# Reshaping an antibody interface against a VbhA domain protein

The target was a bacterial antitoxin VbhA domain-containing protein: MPKTANGRVLERLLEPVSSSLNEEAARKLIGLRADRKAQARVEELARKCNEGELTPEERAEYETYVLAGDFIAILQAKARLLLSRRGQRA

The starting binder was an antibody Fv: VH: QVQLVQSGAEVKKPGASVKVSCKASGYTFTLYTINWMRQAPGQGLEWMGWIWPRIAYTTYADKFQGRVTFTLDTSISTAYMELSRLRSDDTAVYYCARDPYPFGPSGALDIWGQGTLVTVSS VL: DVVMTQSPLSLPVTLGQPASISCRSSQSYDPSIQPKELHWYLQKPGQSPQLLIYEVSNRASGVPDRFSGSGSGTDFTLKISRVEAEDVGVYYCMQLMQEPATFGQGTKLEIK

Folding the sequences together gives this model.
């Protein structure tokens, strides 16, 4: 469960998607990964952010990556929970 | 030099709690998920769950649900694991490890802390 | 939970000879519809685990090319083409394709 206000908003907005997943869709969702180049790019942008070197365009790019990271973390965590549960949810 | 440095060994009595810290350096803390594992003496590795630091999103293995809490302080790039209602079979070395998830391959834990021995004895 | 069964659990090897470690999953993995979240770790004596192979067959940074991984479905294999003294330790496979993440029991590699 996210403990930040931004994380709680994101979880609330994503709940309709996560609550409608079936097993096949959940498996495909946990297989979704960023391009290998994306990891290297986000690390570069983070270094530039820490050093005060981001251009406005790079800041917009960085903020998009970090938001996407939040979406991925929430959606895939819920999908993995669905797959790992032998629980009796309808 | 990317590293995770954990707090020192602890000796606890049954029923107590322990809080292990894991301080990251050399990389951007909020871009990697932190996983927690433990290893009882002479035993294999056991996964306890993970935390995504940017929004403090936590996932706990069912076995530890209700007893474990992951927290963090992003201002000092530190993750914490607290385990409550300790019993003798919680004696183990506890590890934190970073995971390139969500931007890279999940479970590819490329950097591990040095481990924290927690001994629970009466 | 997905059970990962390693064999052998004890692996004495003559220096310079090949070694092979098997890891079998209690659940089949279809690579066409989910990622291959099957990884291998080495824990050298007195050390933390270190990543050797990620996603079945990719060597982690700094891992010598004498290490290789393969497999699909339920059966996965770690191979060392020529065992060196620094390869001593316990090898673990790990899956995260289904939570909770689970490790095999470990394979202790020793020089005989």
């Amino acid at each position: 469960m996210p403990k930040t206000a931004n994380g709680r908003v994101l979880e609330r907005l994503l709940e309709p998607v996560s609550s409608s997943l079936n097993e096949e869709a959940a498996r495909k969702l946990i297989g979704l990964r960023a391009d290998r180049k994306a990891q290297a790019r986000v690390e570069e942008l983070a270094r530039k952010c820490n050093e005060g070197e981001l251009t406005p365009e790079e800041r917009a790019e960085y903020e998009t990556y970090v938001l996407a990271g939040d979406f991925i973390a929430i959606l895939q965590a819920k999908a993995r929970l669905l797959l790992s549960r032998r629980g009796q949810r309808a | 030099q990317v590293q995770l440095v954990q707090s020192g060994a602890e000796v606890k009595k049954p029923g107590a709690s322990v809080k292990v810290s894991c301080k990251a350096s050399g990389y951007t803390f909020t871009l990697y998920t932190i996983n927690w594992m433990r290893q009882a003496p002479g035993q294999g590795l056991e996964w306890m769950g993970w935390i995504w630091p940017r929004i403090a999103y936590t996932t706990y293995a069912d076995k530890f649900q209700g007893r474990v809490t992951f927290t963090l302080d992003t201002s000092i790039s530190t993750a914490y694991m607290e385990l409550s209602r300790l019993r003798s079979d919680d004696t183990a070395v506890y590890y934190c490890a970073r995971d390139p998830y969500p931007f890279g391959p999940s479970g590819a834990l490329d950097i591990w802390g040095q481990g924290t021995l927690v001994t629970v004895s009466s | 939970d997905v059970v990962m069964t390693q064999s052998p659990l004890s692996l004495p090897v003559t220096l310079g000879q090949p070694a092979s470690i098997s890891c079998r999953s209690s659940q089949s993995y279809d690579p066409s519809i989910q990622p291959k979240e099957l990884h291998w770790y080495l824990q050298k004596p007195g050390q933390s685990p270190q990543l050797l192979i990620y996603e079945v067959s990719n060597r982690a940074s700094g891992v010598p090319d004498r290490f290789s991984g393969s497999g699909s479905g339920t059966d996965f294999t770690l191979k060392i083409s020529r065992v060196e003294a620094e390869d001593v330790g316990v090898y673990y496979c790990m899956q995260l394709m289904q939570e909770p993440a689970t490790f095999g029991q470990g394979t202790k590699l020793e020089i005989k």

Binder residues are marked HC (heavy chain) or LC (light chain) and numbered sequentially along each chain; residues without a prefix belong to the target.

The site was mostly helical. The heavy chain covered a largely nonpolar surface around V42, G69, A73 and I74, interrupted by the acidic E43 and D70, while the light chain faced the basic R33 and R80.

All structures and binding changes here were predicted by computation, and none was measured. Each design was made from, and compared with, the best one so far: the incumbent.

## 1. HC F103D and LC L96I

With HC F103D and LC L96I, the binder was expected to bind far less tightly. HC F103, in CDR-H3, had rested against Q39, V42, Y65 and G69, while LC L96 only grazed R80. Putting a charge on that mostly nonpolar patch was plausibly costly, but the variant could not be placed reliably, and the two effects could not be separated.

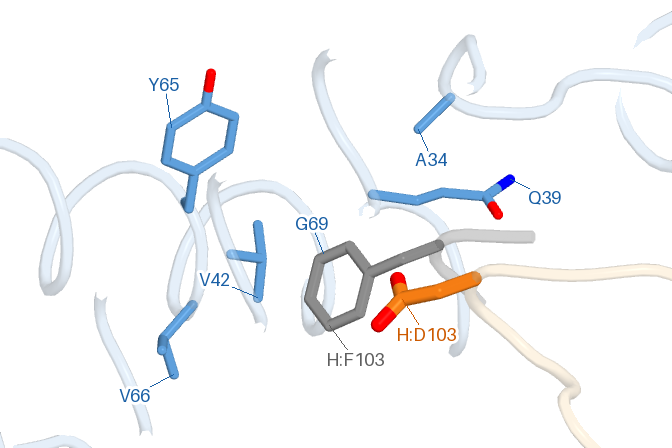
HC F103D beside Q39, V42, Y65 and G69, with the old side chain gray, the new one orange and target residues blue. Throughout, dashed lines are the polar contacts of just the one model drawn; the discussion ignores those that don't recur across predictions.

## 2. HC I55L

The HC I55L variant looked like neither a better nor a worse binder in the prediction, so the incumbent stayed. Leucine kept this CDR-H2 position's backbone hydrogen bond with K3 and its contacts with G7, D70 and I74. Either isomer apparently fitted the space.

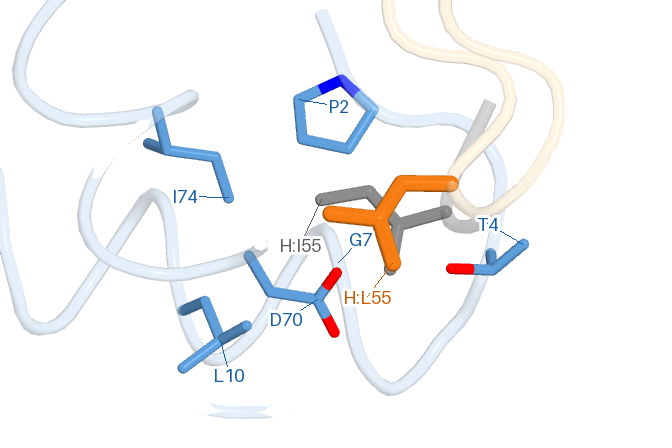
HC I55L near G7, D70 and I74.

## 3. HC P100L

Swapped into the incumbent, HC P100L greatly boosted predicted binding and was carried forward. The CDR-H3 proline had only brushed Q39, whereas leucine formed a backbone hydrogen bond to it. Nearby, HC Y101 left A73 and Q76 for R33, HC P102 met Q39, and the HC P105 backbone bonded to R80. Proline restricts the backbone and lacks an amide hydrogen, so replacing it may have let the loop settle better.

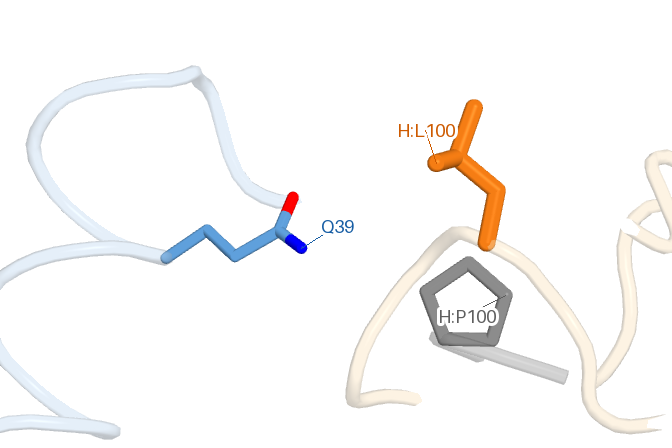
HC P100L beside Q39.

## 4. LC E99A

Predicted affinity with LC E99A was essentially unaltered, and the change was not kept. Alanine in CDR-L3 still touched R80 and added backbone hydrogen bonds with R80 and S84. However, the salt bridge from LC E37 to R80 disappeared, so gains and losses may have cancelled.

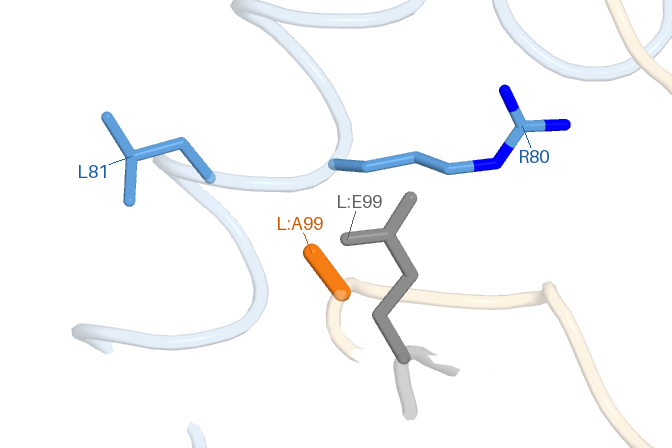
LC E99A next to R80 and L81.

## 5. LC L96Y

With LC L96Y, the binder was expected to bind less tightly. In the incumbent, this CDR-L3 leucine lay against R80 and made a backbone hydrogen bond to it. Tyrosine hardly reached R80, the binder shifted, and the bond between HC L100 and Q39 was lost. The larger ring probably did not fit the existing arrangement.

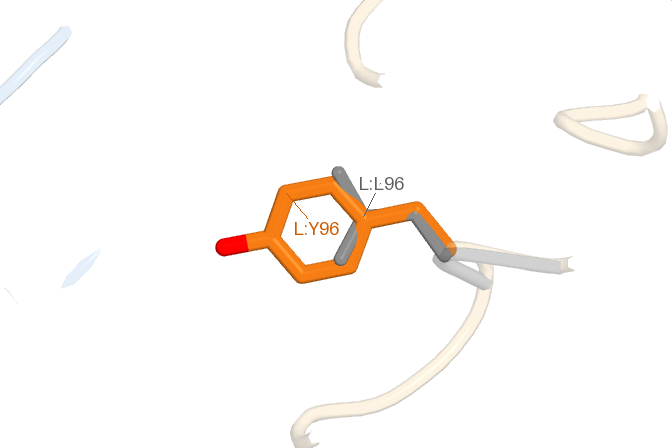
LC L96Y, with the old binder laid onto the new pose.

## 6. LC E37K

The LC E37K variant was modelled as a far worse binder than the incumbent. This CDR-L1 glutamate had formed salt bridges with R33 and R80. Lysine found a hydrogen bond to the I30 backbone but brought its positive charge close to R80, likely turning attraction into repulsion.

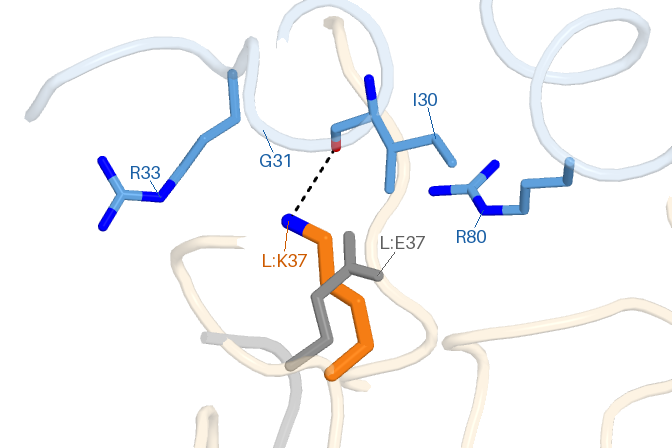
LC E37K among I30, G31, R33 and R80.

## 7. HC W52Y and LC E99A

Together, HC W52Y and LC E99A boosted predicted binding, and both joined the incumbent. The CDR-H2 tyrosine kept tryptophan's hydrogen bond to D70 and contact with A73, while leaning on D70 instead of G69. LC A99 again bonded with the R80 backbone. Since the alanine alone had been neutral, the gain probably came from the tyrosine or from the combination.

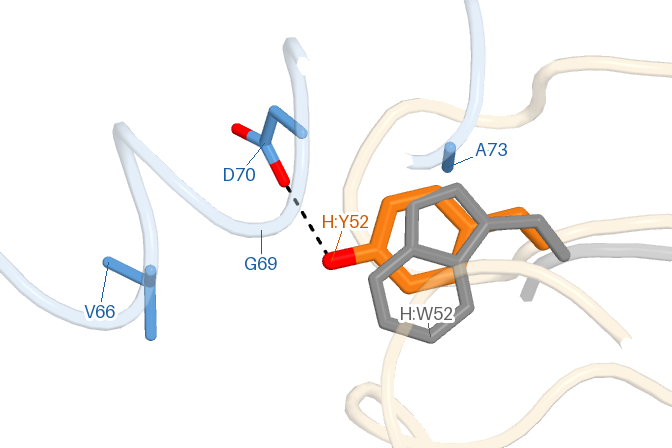
HC W52Y near G69, D70 and A73.

## 8. LC K36H and LC A99L

For LC K36H with LC A99L, computed affinity was about the same, and neither was kept. Neither lysine nor histidine at LC position 36 held a steady target contact. LC L99 still touched R80 but lost the backbone bond, perhaps offset by new contacts such as HC I55 with P2.

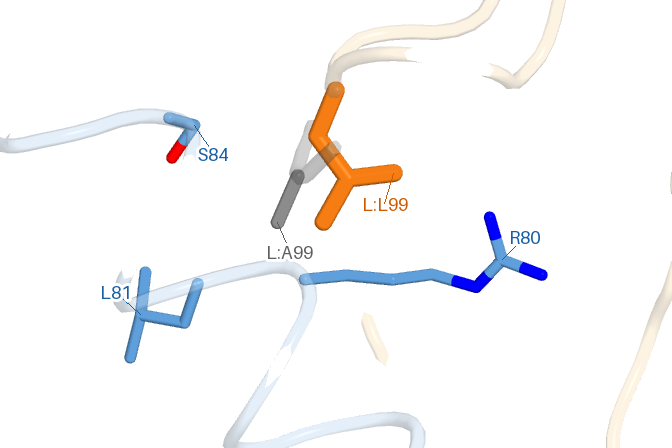
LC A99L beside R80, L81 and S84.

## 9. HC Y52T and LC Q27V

With HC Y52T and LC Q27V, binding was expected to be much weaker. Threonine lost tyrosine's hydrogen bond to D70 and scarcely reached A73. In CDR-L1, valine gave up only a glancing contact with G87. The missing aromatic ring seemed the likelier cause, though neither change was tried alone.

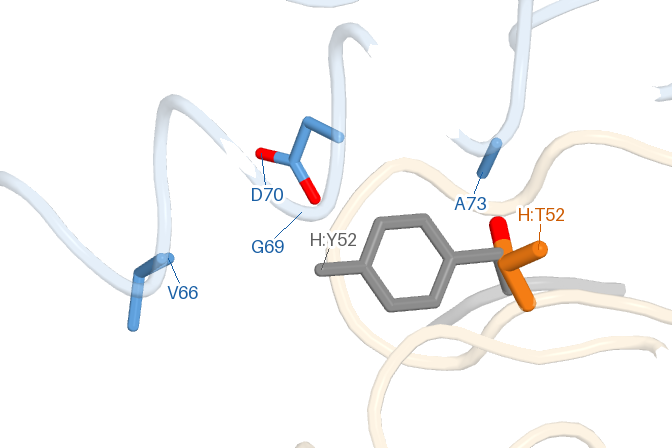
HC Y52T near D70 and A73.

## 10. LC Y29D

The LC Y29D variant looked like a better binder in the prediction and became the incumbent. Tyrosine had rested on R27; aspartate instead met G87 and A90 at the target's C-terminal end. Elsewhere in CDR-L1, LC Q34 took up contact with R27, and LC K36 gained a backbone hydrogen bond to R33. The benefit may have come from this rearrangement as much as from the aspartate itself.

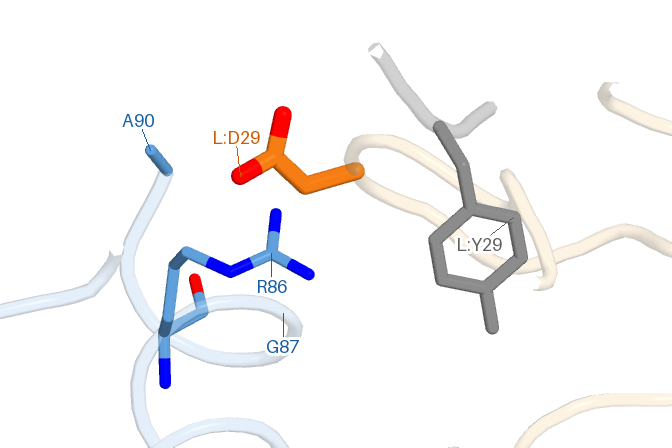
LC Y29D near R86, G87 and A90, with the old binder laid onto the new pose.

## 11. HC Y57G and HC F103Y

Swapped into the incumbent, HC Y57G and HC F103Y severely impaired modelled binding. HC Y57, in CDR-H2, had hydrogen-bonded to E11 and covered I74 and A77, whereas glycine merely skimmed K3. HC Y103 kept G69 but exchanged V42 for A34. Losing a whole side chain at HC position 57 probably hurt, although the other change may also have contributed.

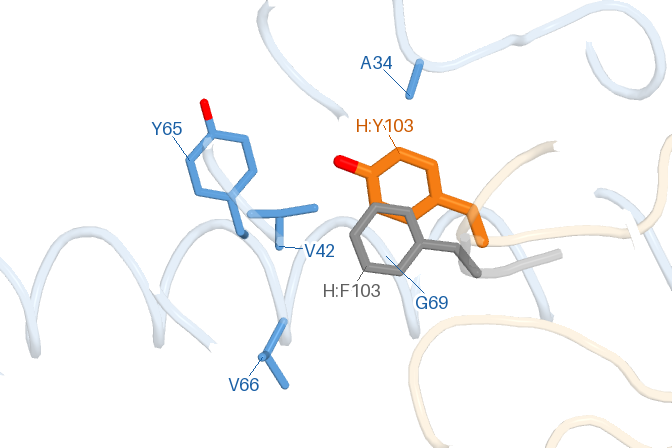
HC F103Y among A34, V42, Y65 and G69.

## 12. LC M97Q

Predicted affinity with LC M97Q was roughly unchanged, so methionine stayed. It had touched R27 and I30 from CDR-L3, and glutamine retained only I30. That contact with R27 seemed to add little.

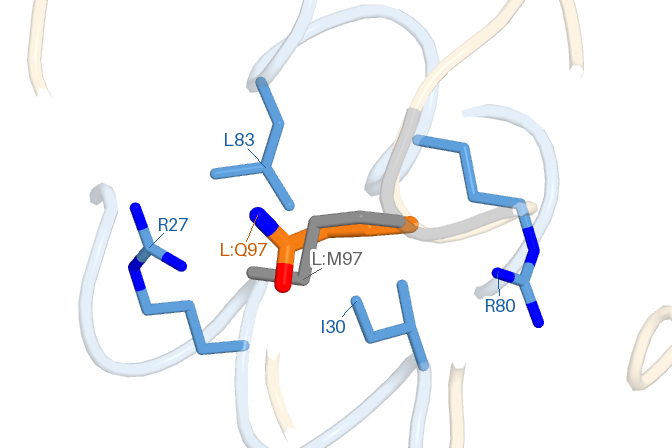
LC M97Q near R27 and I30.

## 13. LC Q34Y and LC K36D

With LC Q34Y and LC K36D, the binder was expected to hold less tightly. LC Q34 had bonded to the R27 backbone, while tyrosine lay against L83 instead. LC K36 had bonded to G31 and R33, while aspartate made no lasting contact. Either loss could have loosened CDR-L1.

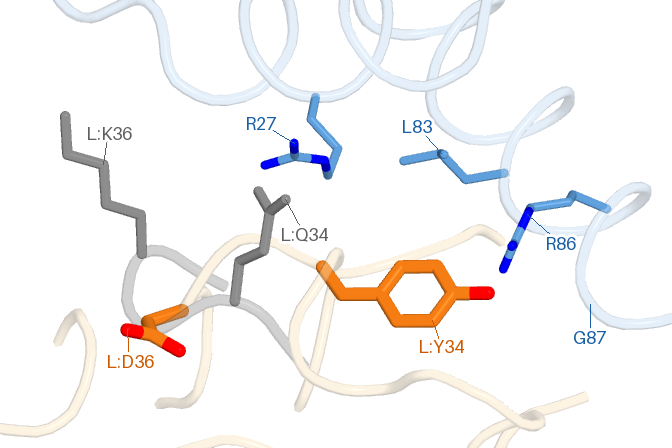
LC Q34Y and LC K36D with R27 and L83, the old binder laid onto the new pose.

## 14. HC R54K

The HC R54K variant was predicted to be a worse binder than the incumbent. Lysine preserved this CDR-H2 position's contact with V66 but not its salt bridge with D70. Positive charge alone appeared insufficient; arginine's reach and broad guanidinium group probably mattered.

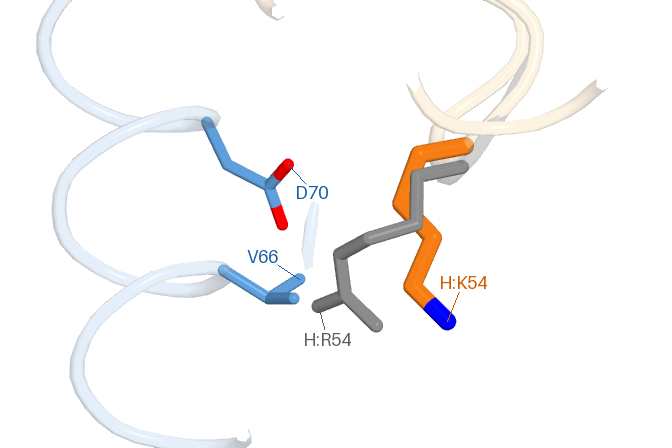
HC R54K beside V66 and D70.

## 15. HC F103D

Introduced alone, HC F103D sharply impaired predicted binding. Phenylalanine had covered V42 and G69, whereas aspartate ended up near the likewise negative E43. The binder shifted, and HC Y32 and HC L100 lost their hydrogen bonds to Q39. Lost nonpolar contact and charge repulsion likely both contributed, suggesting this change could have been enough to explain design 1.

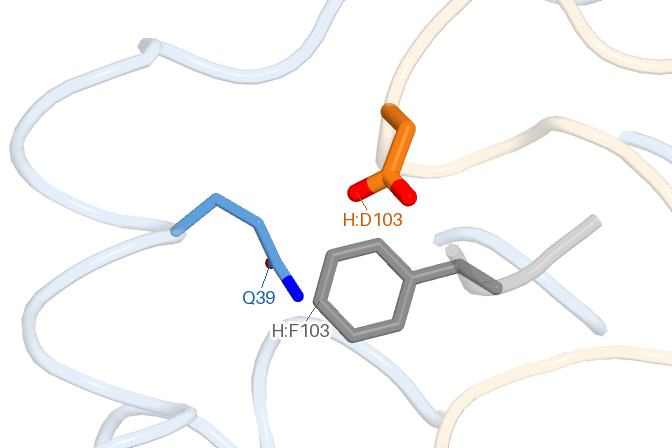
HC F103D near Q39, with the old binder laid onto the new pose.

## 16. HC R54W and HC I55Y

For HC R54W with HC I55Y, computed affinity was badly compromised. Tryptophan touched V66 and D70 but could not replace arginine's salt bridge. Tyrosine reached N6 and L10 and bonded to D70, but lost isoleucine's contacts with T4 and I74. HC Y57 also lost its bond to E11. The missing charge and added bulk may both have disturbed CDR-H2.

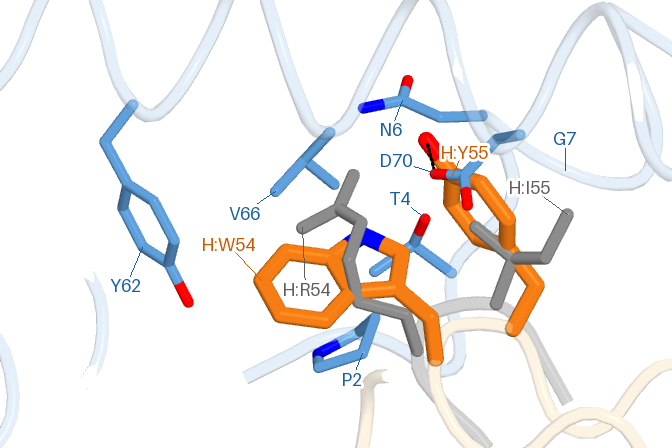
HC R54W and HC I55Y near T4, N6, G7, V66 and D70.

## 17. HC W50I

With HC W50I, the binder was expected to bind far less tightly. The CDR-H2 tryptophan had sat against A77, while isoleucine made no stable target contact. The binder moved, losing the hydrogen bonds from HC Y52 to D70 and HC Y32 to Q39. Despite its modest direct contact, the large ring may have supported the surrounding interface.

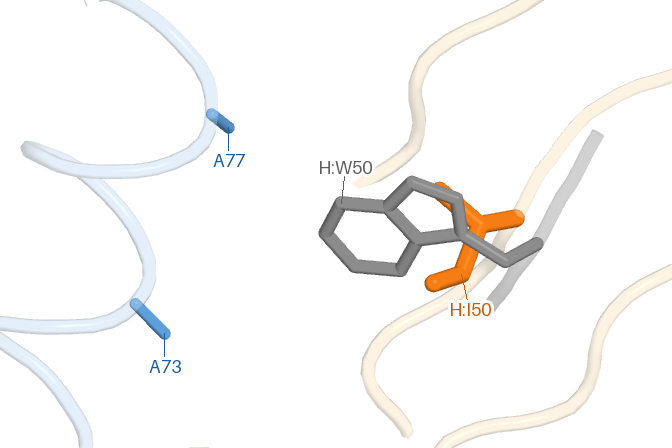
HC W50I beside A73 and A77.

## The final design

The best overall was design 10, predicted to bind far better than the start. It carried HC W52Y, HC P100L, LC Y29D and LC E99A, and its interface was modelled with confidence.

Its sequence was: VH: QVQLVQSGAEVKKPGASVKVSCKASGYTFTLYTINWMRQAPGQGLEWMGWIYPRIAYTTYADKFQGRVTFTLDTSISTAYMELSRLRSDDTAVYYCARDLYPFGPSGALDIWGQGTLVTVSS VL: DVVMTQSPLSLPVTLGQPASISCRSSQSDDPSIQPKELHWYLQKPGQSPQLLIYEVSNRASGVPDRFSGSGSGTDFTLKISRVEAEDVGVYYCMQLMQAPATFGQGTKLEIK

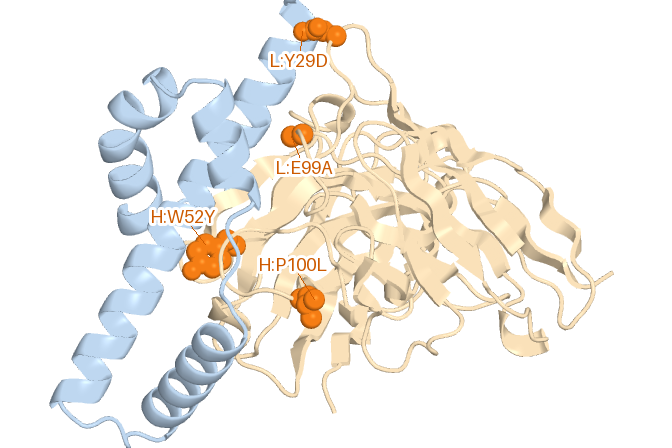
The final complex, with the target pale blue, the binder pale orange and side chains that differ from the start as orange spheres.

## What this target wants from a binder

In CDR-H2, the predictions favored aromatic side chains along the helix bearing D70 and A77: tryptophan at HC position 50 and, on evidence from paired changes, tyrosines at HC positions 52 and 57. Arginine at HC position 54 supplied the salt bridge to D70, and either isoleucine or leucine suited HC position 55. In CDR-H3, they preferred leucine over proline at HC position 100, with a backbone bond to Q39, and phenylalanine at HC position 103 against V42 and G69.

On the light chain, they favored an acid at LC position 37 between R33 and R80, leucine over tyrosine at LC position 96, and aspartate at LC position 29, with LC Q34 and LC K36 bonding to the target's backbone. LC positions 97 and 99 were more tolerant.

The predictions argued against placing like charges near R80 or E43, shrinking the heavy chain's aromatic residues, and giving up the D70 salt bridge, even through a swap as conservative as arginine to lysine.